# Side-chain replacements in a minibinder for a DUF1433 protein

The starting design is a 65-residue minibinder that rests a loop and its third helix against the strands and neighboring loops of a DUF1433 domain-containing protein from Bacillaceae. None of these binders was made or assayed; all structures and binding effects are computed.

Target: MKSVYICLISLLVLLSGCNENATDDETISKARDTVESYLIHNYKDIDQIEFDKDTTSPMGGMMISGIVNGNEKATFSIDVEVENDFSVGSIGKGEEFPERKQECIEKTCDY

Starting binder: SEKFSIKEPEAIKKMFERYKDELLEAGKRRGLSEKEVKEIFLEIAKKYEFDSKRDMINFTKFAIQ

Predicted complex (target, then binder):
């Protein structure tokens, strides 16, 4: 009788362990919240942010992309270092992306 | 306001050569060749603008690691 419970528990653990490698919605959501905060605190004229559906997950991080202010030429792609407390590592920008706040040029402003 | 954009092919190649060792090291884990890293760097230079040269290099390293 006790052996049946041990086998059932082991089987349940095996079934529940399948999704370790999938990027989860909570991690994506937190990365997007970080990007929103970063952009608002470091750039001028951020009125609206739209995120691309697709993300890429290089080793230890996540690339978050989108546009600001409804402008298809105001694009961004941001590396978010998930394993380093979701810190922003770098930003690639489109031609019409807003300018950085003057006080944030020498050192990234807190976000 | 600092904005870094480099679109001239010869300037991009010169910048790649300047930072090549750092970029190749970042691509090493994925087994990327020098040719593959250079092509990615050229595409990144064509597609994006950055706040600095260092930001472009860091962005490239993130993309290839």
């Amino acid at each position: 009788m006790k052996s049946v419970y041990i086998c059932l528990i082991s089987l349940l653990v095996l079934l529940s362990g399948c999704n370790e490698n999938a990027t989860d919605d909570e991690t994506i959501s937190k990365a997007r919240d970080t990007v929103e905060s970063y952009l608002i605190h470091n750039y001028k004229d951020i009125d609206q942010i739209e995120f691309d559906k697709d993300t890429t997950s290089p080793m230890g991080g996540m690339m978050i992309s989108g546009i600001v202010n409804g402008n298809e030429k105001a694009t961004f792609s941001i590396d978010v270092e998930v394993e380093n407390d979701f810190s922003v590592g770098s930003i690639g920008k489109g031609e019409e992306f807003p300018e950085r706040k003057q006080e944030c040029i020498e050192k990234t402003c807190d976000y | 306001s600092e904005k870094f954009s480099i679109k001239e092919p010869e300037a991009i190649k010169k910048m790649f050569e300047r930072y090549k060792d750092e970029l190749l090291e970042a691509g090493k884990r994925r087994g990327l060749s020098e040719k593959e890293v250079k092509e990615i760097f050229l595409e990144i230079a064509k597609k994006y603008e950055f706040d600095s040269k260092r930001d472009m290099i860091n962005f490239t390293k993130f993309a290839i690691q």

In the binder's loop, Y48 and F50 lie against target G92, E49 pairs its backbone with target K93, and D51 forms salt bridges with target K93 and R100. From helix 3, binder F59 and F62 cover adjoining patches around target M63. Each step is compared with the baseline, the best design so far.

## Step 1

Q: Does changing D to R at position 55 and F to R at position 59 make the modelled binder stick better?

A: No, predicted binding is far worse. In the baseline, binder F59 covers target M63, S77 and S90 through G92, while binder D55 grazes target S90. The variant cannot be placed reliably. Burying a charge in place of the ring may be costly, but neither replacement is isolated.

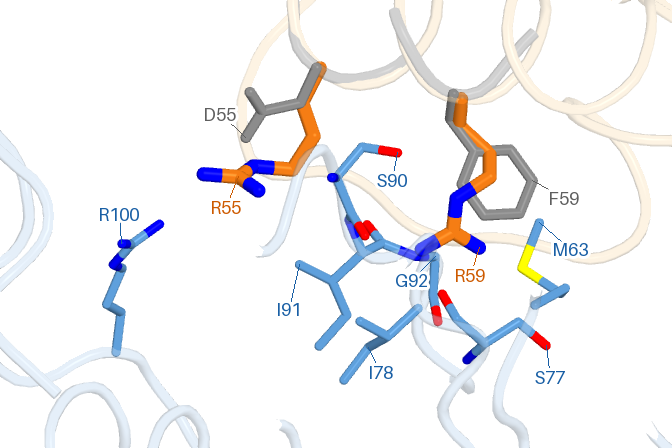
The arginine replacements at 55 and 59 are overlaid on the baseline pose near target M63, S77 and S90, with old side chains gray, new ones orange and target residues blue. Throughout, dashed lines are the polar contacts of just the one model drawn; the text goes by what most predictions agree on, which may be fewer bonds.

## Step 2

Q: Is E to I at position 49 expected to improve, impair or maintain binding?

A: It is predicted to improve binding. This loop residue keeps its backbone hydrogen bond to target K93 and now also leans on target E95. Removing a negative charge beside that glutamate plausibly helps. I49 enters the baseline.

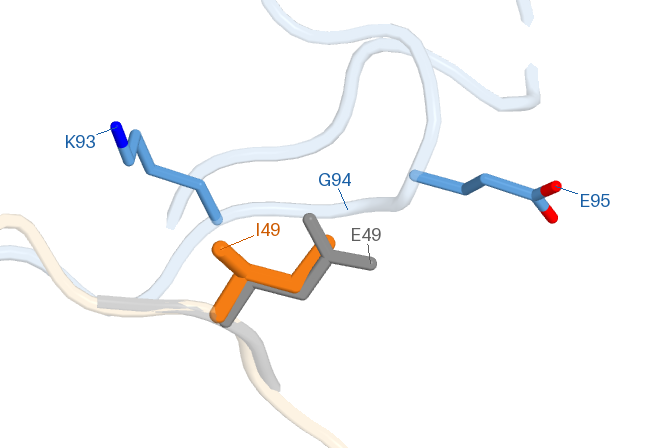
E to I at position 49 is shown beside target K93, G94 and E95.

## Step 3

Q: Can F to L at position 50 be regarded as beneficial?

A: No, it is predicted to be detrimental. The ring rests on target I91 and G92, which leucine hardly reaches. Glycine leaves a strand's surface exposed, and a broad ring probably covers it better. Small packing gains appear elsewhere, but binder D51 and Q65 lose hydrogen bonds to target Y43 and M59, respectively.

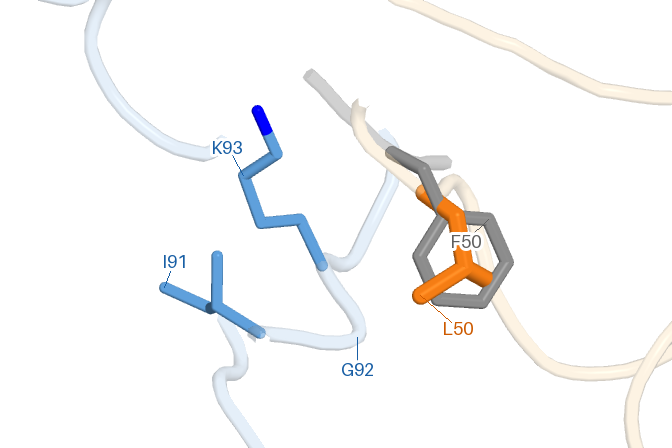
F to L at position 50 is shown against target I91, G92 and K93.

## Step 4

Q: Do R to K at position 29 and I to V at position 49 tighten predicted binding?

A: No, computed binding is much weaker. Lysine in helix 1 gives up arginine's contact with target M59. Valine keeps the backbone bond to target K93 but loses target E95. Shorter reach at either position could contribute.

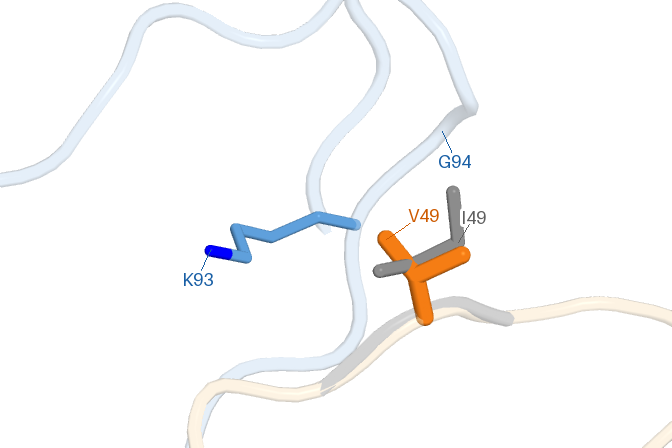
I to V at position 49 appears near target K93 and G94, with the old binder overlaid on the new pose.

## Step 5

Q: Estimate the effect of K to I at position 47 with I to M at position 49.

A: The pair is expected to impair binding severely. Binder position 47, in helix 2, only brushes target K93 either way, and methionine retains isoleucine's contacts with target K93 and E95. The contacts do not explain the drop.

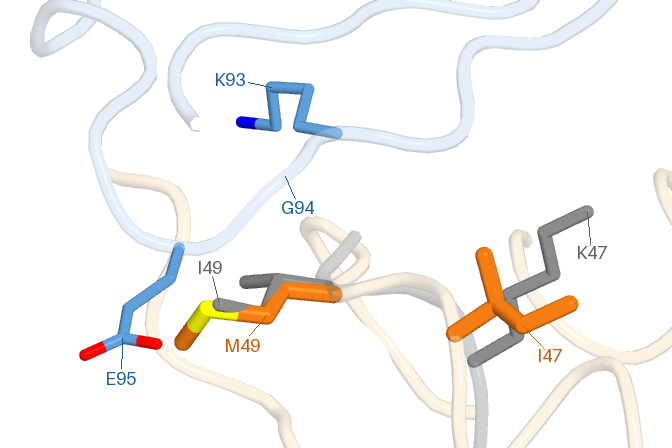
The replacements to I47 and M49 are shown with target K93, G94 and E95.

## Step 6

Q: Do E to I at position 2 and N to K at position 58 benefit engagement of the target?

A: No, together they are predicted to matter little. Binder position 2 still touches target I105, and K58 in helix 3 gains a hydrogen bond to the backbone of target G89. Binder F62 picks up target V80, while binder R29 loses target M59. These shifts may cancel, and neither replacement is kept.

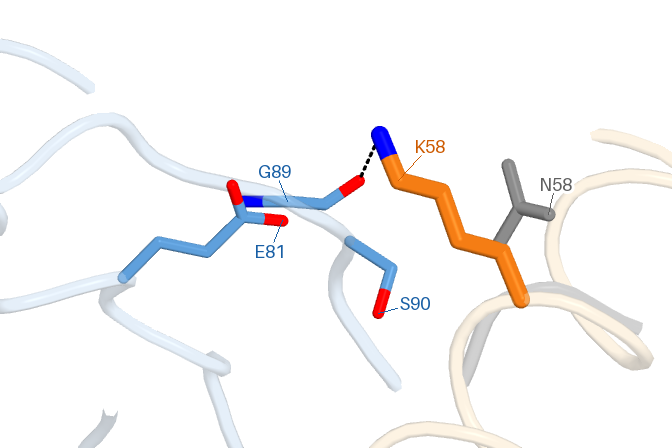
N to K at position 58 is shown near target E81, G89 and S90.

## Step 7

Q: Is the binder expected to hold better with Y to F at position 48 and F to L at position 62?

A: No, modelled binding is far worse. Binder F48 preserves the packing on target S77 and G92. Binder F62, however, spans target P58, G61, M62, M63 and D79, and leucine retains only the last. Binder Q65 also loses its hydrogen bond. Reduced coverage is a plausible cause, though the missing tyrosine hydroxyl could contribute.

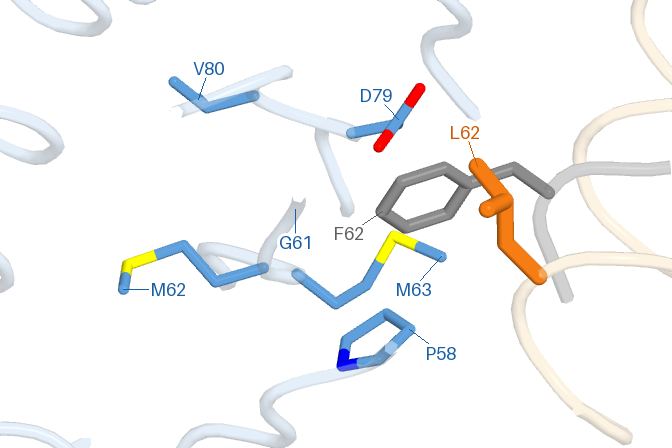
F to L at position 62 is shown among target P58, G61, M62, M63 and D79.

## Step 8

Q: Should F to E at position 62 with Q to H at position 65 improve, impair or maintain modelled binding?

A: The pair is predicted to impair binding greatly. Glutamate gives up most of the ring's packing and sits near target D79 and E81, which probably repel it. At the binder's tail, histidine loses glutamine's hydrogen bond to the backbone of target M59.

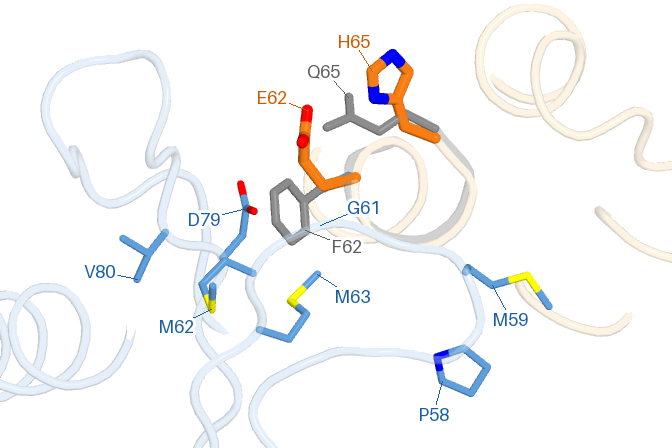
The replacements to E62 and H65 are shown near target M59, M63 and D79.

## Step 9

Q: Are I to Y at position 49 and F to Y at position 62 beneficial?

A: No, the pair is computed to be detrimental. Binder Y49 spreads over target K93 through E95, and binder Y62 bonds to the backbone of target M62 but leaves target P58. Binder K3 gains hydrogen bonds while binder Q65 loses its own. These mixed changes offer no clear explanation.

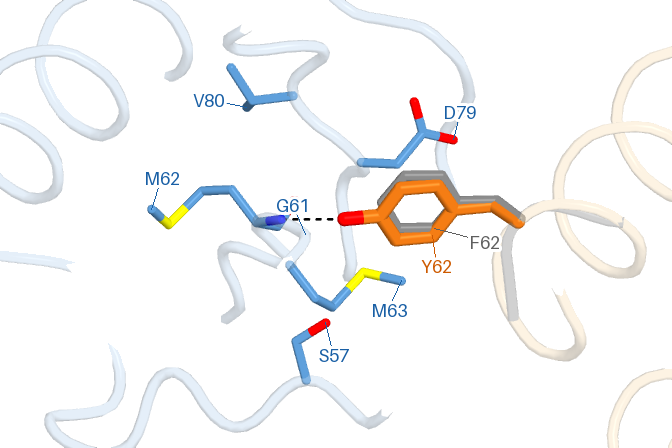
F to Y at position 62 appears near target G61, M62, M63 and D79, with the old binder overlaid on the new pose.

## Step 10

Q: Do F to K at position 59 and F to R at position 62 strengthen computed binding?

A: No, predicted binding falls sharply, and no dependable bound arrangement emerges. Both rings around target M63 become flexible, charged chains, which probably cover this surface poorly despite the nearby acidic target D79.

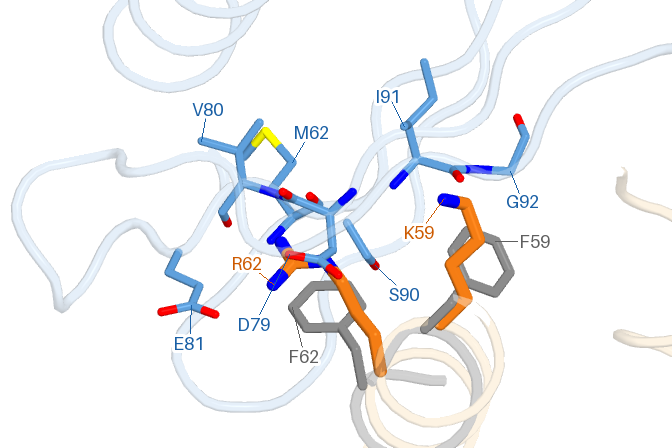
The replacements to K59 and R62 are overlaid on the baseline pose near target M62, D79 and S90.

## Step 11

Q: Estimate how E to N at position 2 and K to Y at position 38 affect binding.

A: They are predicted to improve it. Binder N2 touches target I105 as glutamate does, position 38 in helix 2 has no lasting target contact either way, and binder Q65 loses its hydrogen bond. The contacts leave the gain unexplained. Both replacements join the baseline.

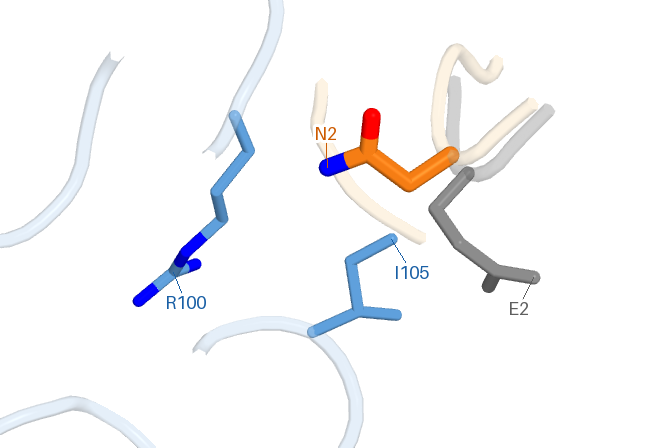
E to N at position 2 is shown with target R100 and I105.

## Step 12

Q: Can R to Y at position 29 be considered helpful?

A: No, it is predicted to be inconsequential. Tyrosine loses arginine's contact with target M59, suggesting that this contact is dispensable. The baseline keeps R29.

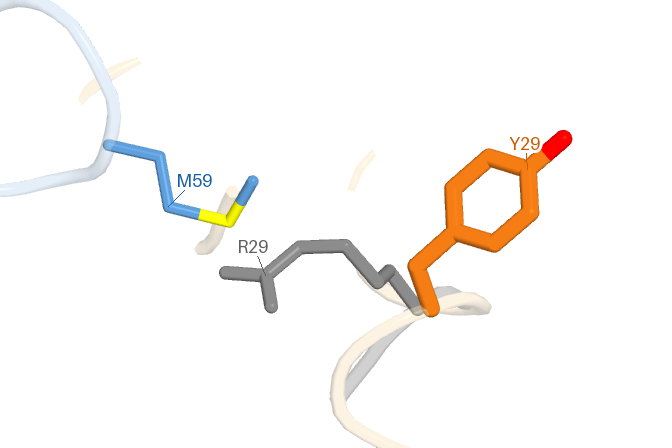
R to Y at position 29 is shown with target M59.

## Step 13

Q: Do F to G at position 50 and F to I at position 62 make the modelled binder stick better?

A: No, binding is expected to be far worse, and the variant's placement is uncertain. Glycine removes the side chain covering target I91 and G92 and may loosen the loop. Isoleucine offers less surface for the patch around target M62.

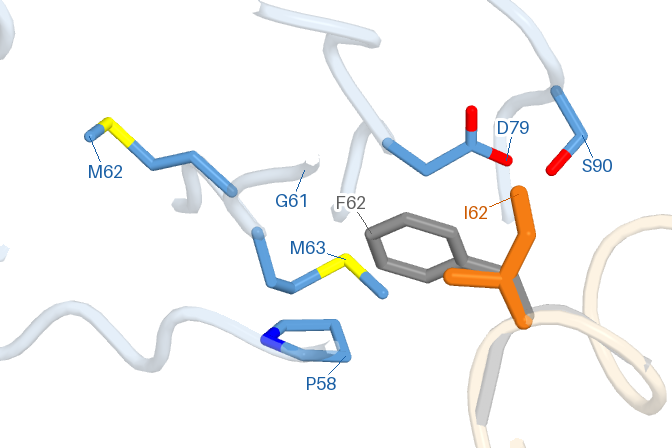
F to I at position 62 is overlaid on the baseline pose near target P58, M62, M63 and D79.

## Step 14

Q: Will D to W at position 51 with F to N at position 59 improve, impair or maintain predicted binding?

A: The pair is expected to impair binding heavily, leaving no trustworthy pose. Tryptophan cannot reproduce the salt bridges to target K93 and R100, and asparagine is smaller than the ring lying across the target strands. Either loss could matter.

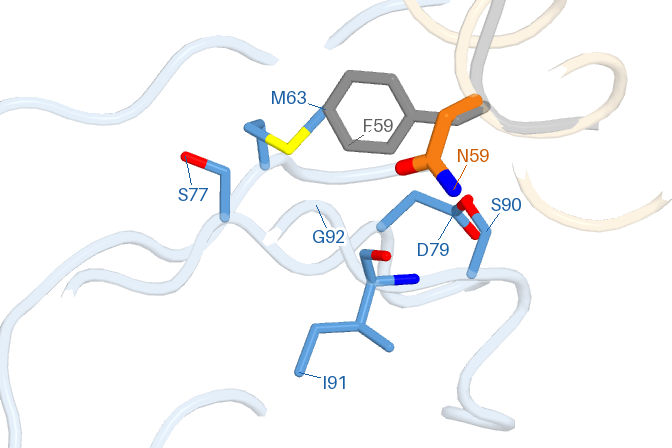
F to N at position 59 is overlaid on the baseline pose near target M63, S77, D79 and S90.

## Step 15

Q: Do F to V at position 50 and F to M at position 59 aid engagement?

A: No, they are predicted to be strongly detrimental. Valine scarcely meets target I91 and G92. Methionine keeps target S77 and G92 but loses the rest of the ring's patch, and binder D51 loses its bond to target Y43. Hydrophobicity alone seems insufficient for this pair of positions.

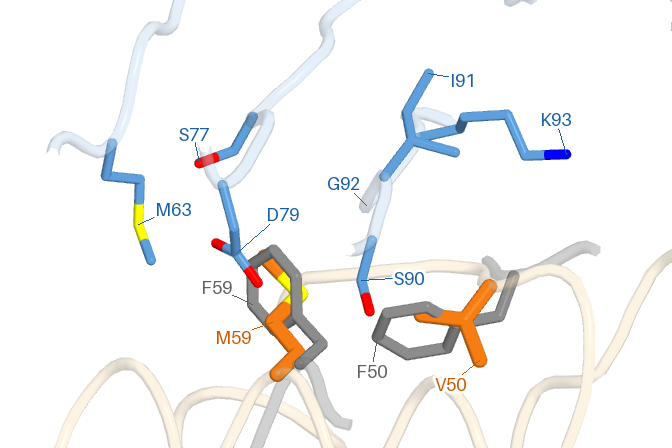
The replacements to V50 and M59 are shown against target M63, S77, I91 and G92.

## Step 16

Q: Is predicted binding stronger with R to Y at position 29 and F to V at position 50?

A: No, computed binding is far weaker. Binder Y29 maintains contact with target M59 here, while valine again falls short of target I91 and G92. Since Y29 alone changes little in step 12, losing the ring at 50 is the probable cause.

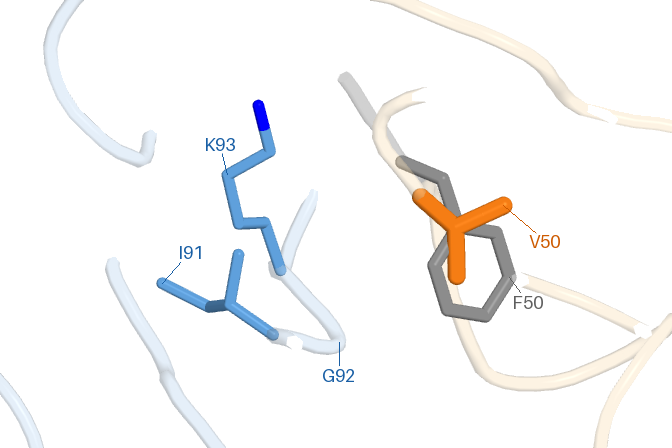
F to V at position 50 is shown beside target I91, G92 and K93.

## Step 17

Q: Estimate the effect of K to N at position 3 with F to H at position 59.

A: The pair is predicted to improve binding. Histidine stays on target M63 and S77, shifts from target I91 and G92 toward I78 and D79, and hydrogen bonds to target S77, D79 and S90. A polar ring may suit these hydroxyl and carboxylate groups. Binder N3 bonds to target K93, whereas lysine only skims target E95 and E99.

Binder Y48 and D55 also gain packing, although contacts with target I105 and Y43 disappear. Neither replacement can take sole credit, and both enter the baseline.

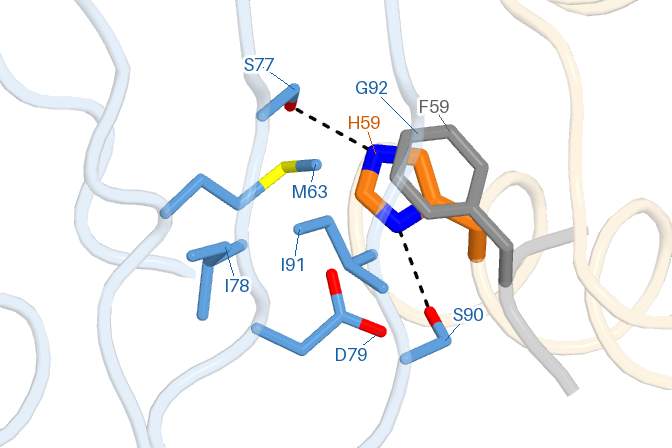
F to H at position 59 is shown among target M63, S77, I78, D79 and S90.

## Step 18

Q: Can D to E at position 51 with H to F at position 59 be regarded as beneficial?

A: No, predicted binding stays about level. The longer glutamate keeps the salt bridges, bonds to target Y43 and lies against target I91 and K93. Phenylalanine still packs but forfeits histidine's hydrogen bonds, and binder Y48 and A63 lose some packing. Gains may offset losses, and the baseline stands.

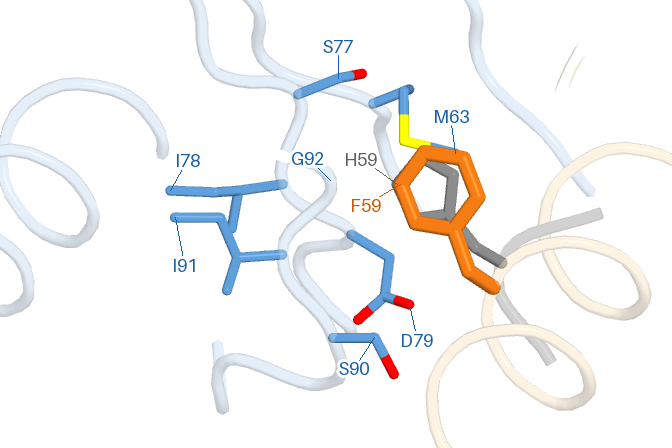
H to F at position 59 is shown among target M63, S77, D79, S90 and I91.

## What this target wants

The best design comes from step 17 and carries the replacements N2, N3, Y38, I49 and H59. It is predicted to bind far better than the start, with a confidently modelled interface.

Final binder: SNNFSIKEPEAIKKMFERYKDELLEAGKRRGLSEKEVYEIFLEIAKKYIFDSKRDMINHTKFAIQ

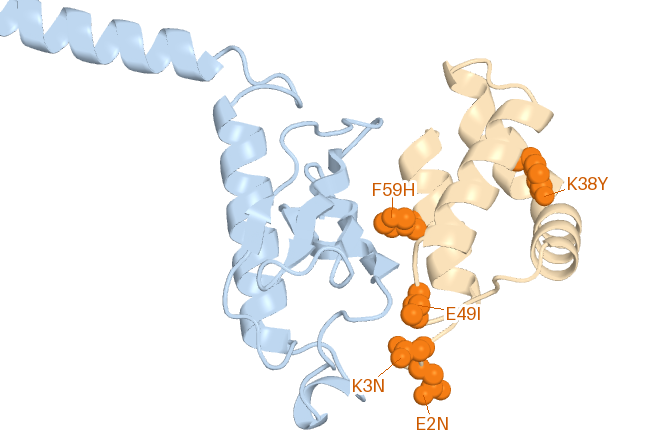
The final complex shows the target in pale blue and the binder in pale orange, with side chains that differ from the start as orange spheres.

The predictions favor rings laid across the target's strands: binder Y48 over target S77 and G92, binder F50 over target I91 and G92, and binder F62 over the patch around target G61 through M63. Binder position 59 accommodates phenylalanine or histidine, the latter adding hydrogen bonds. The predictions also favor isoleucine at binder position 49, whose backbone pairs with target K93, and an acidic side chain at 51 facing target K93 and R100.

They disfavor smaller aliphatic side chains at binder position 50. On evidence from paired replacements, they also disfavor charged or nonaromatic residues at 59 and 62, including an acid beside target D79 and E81.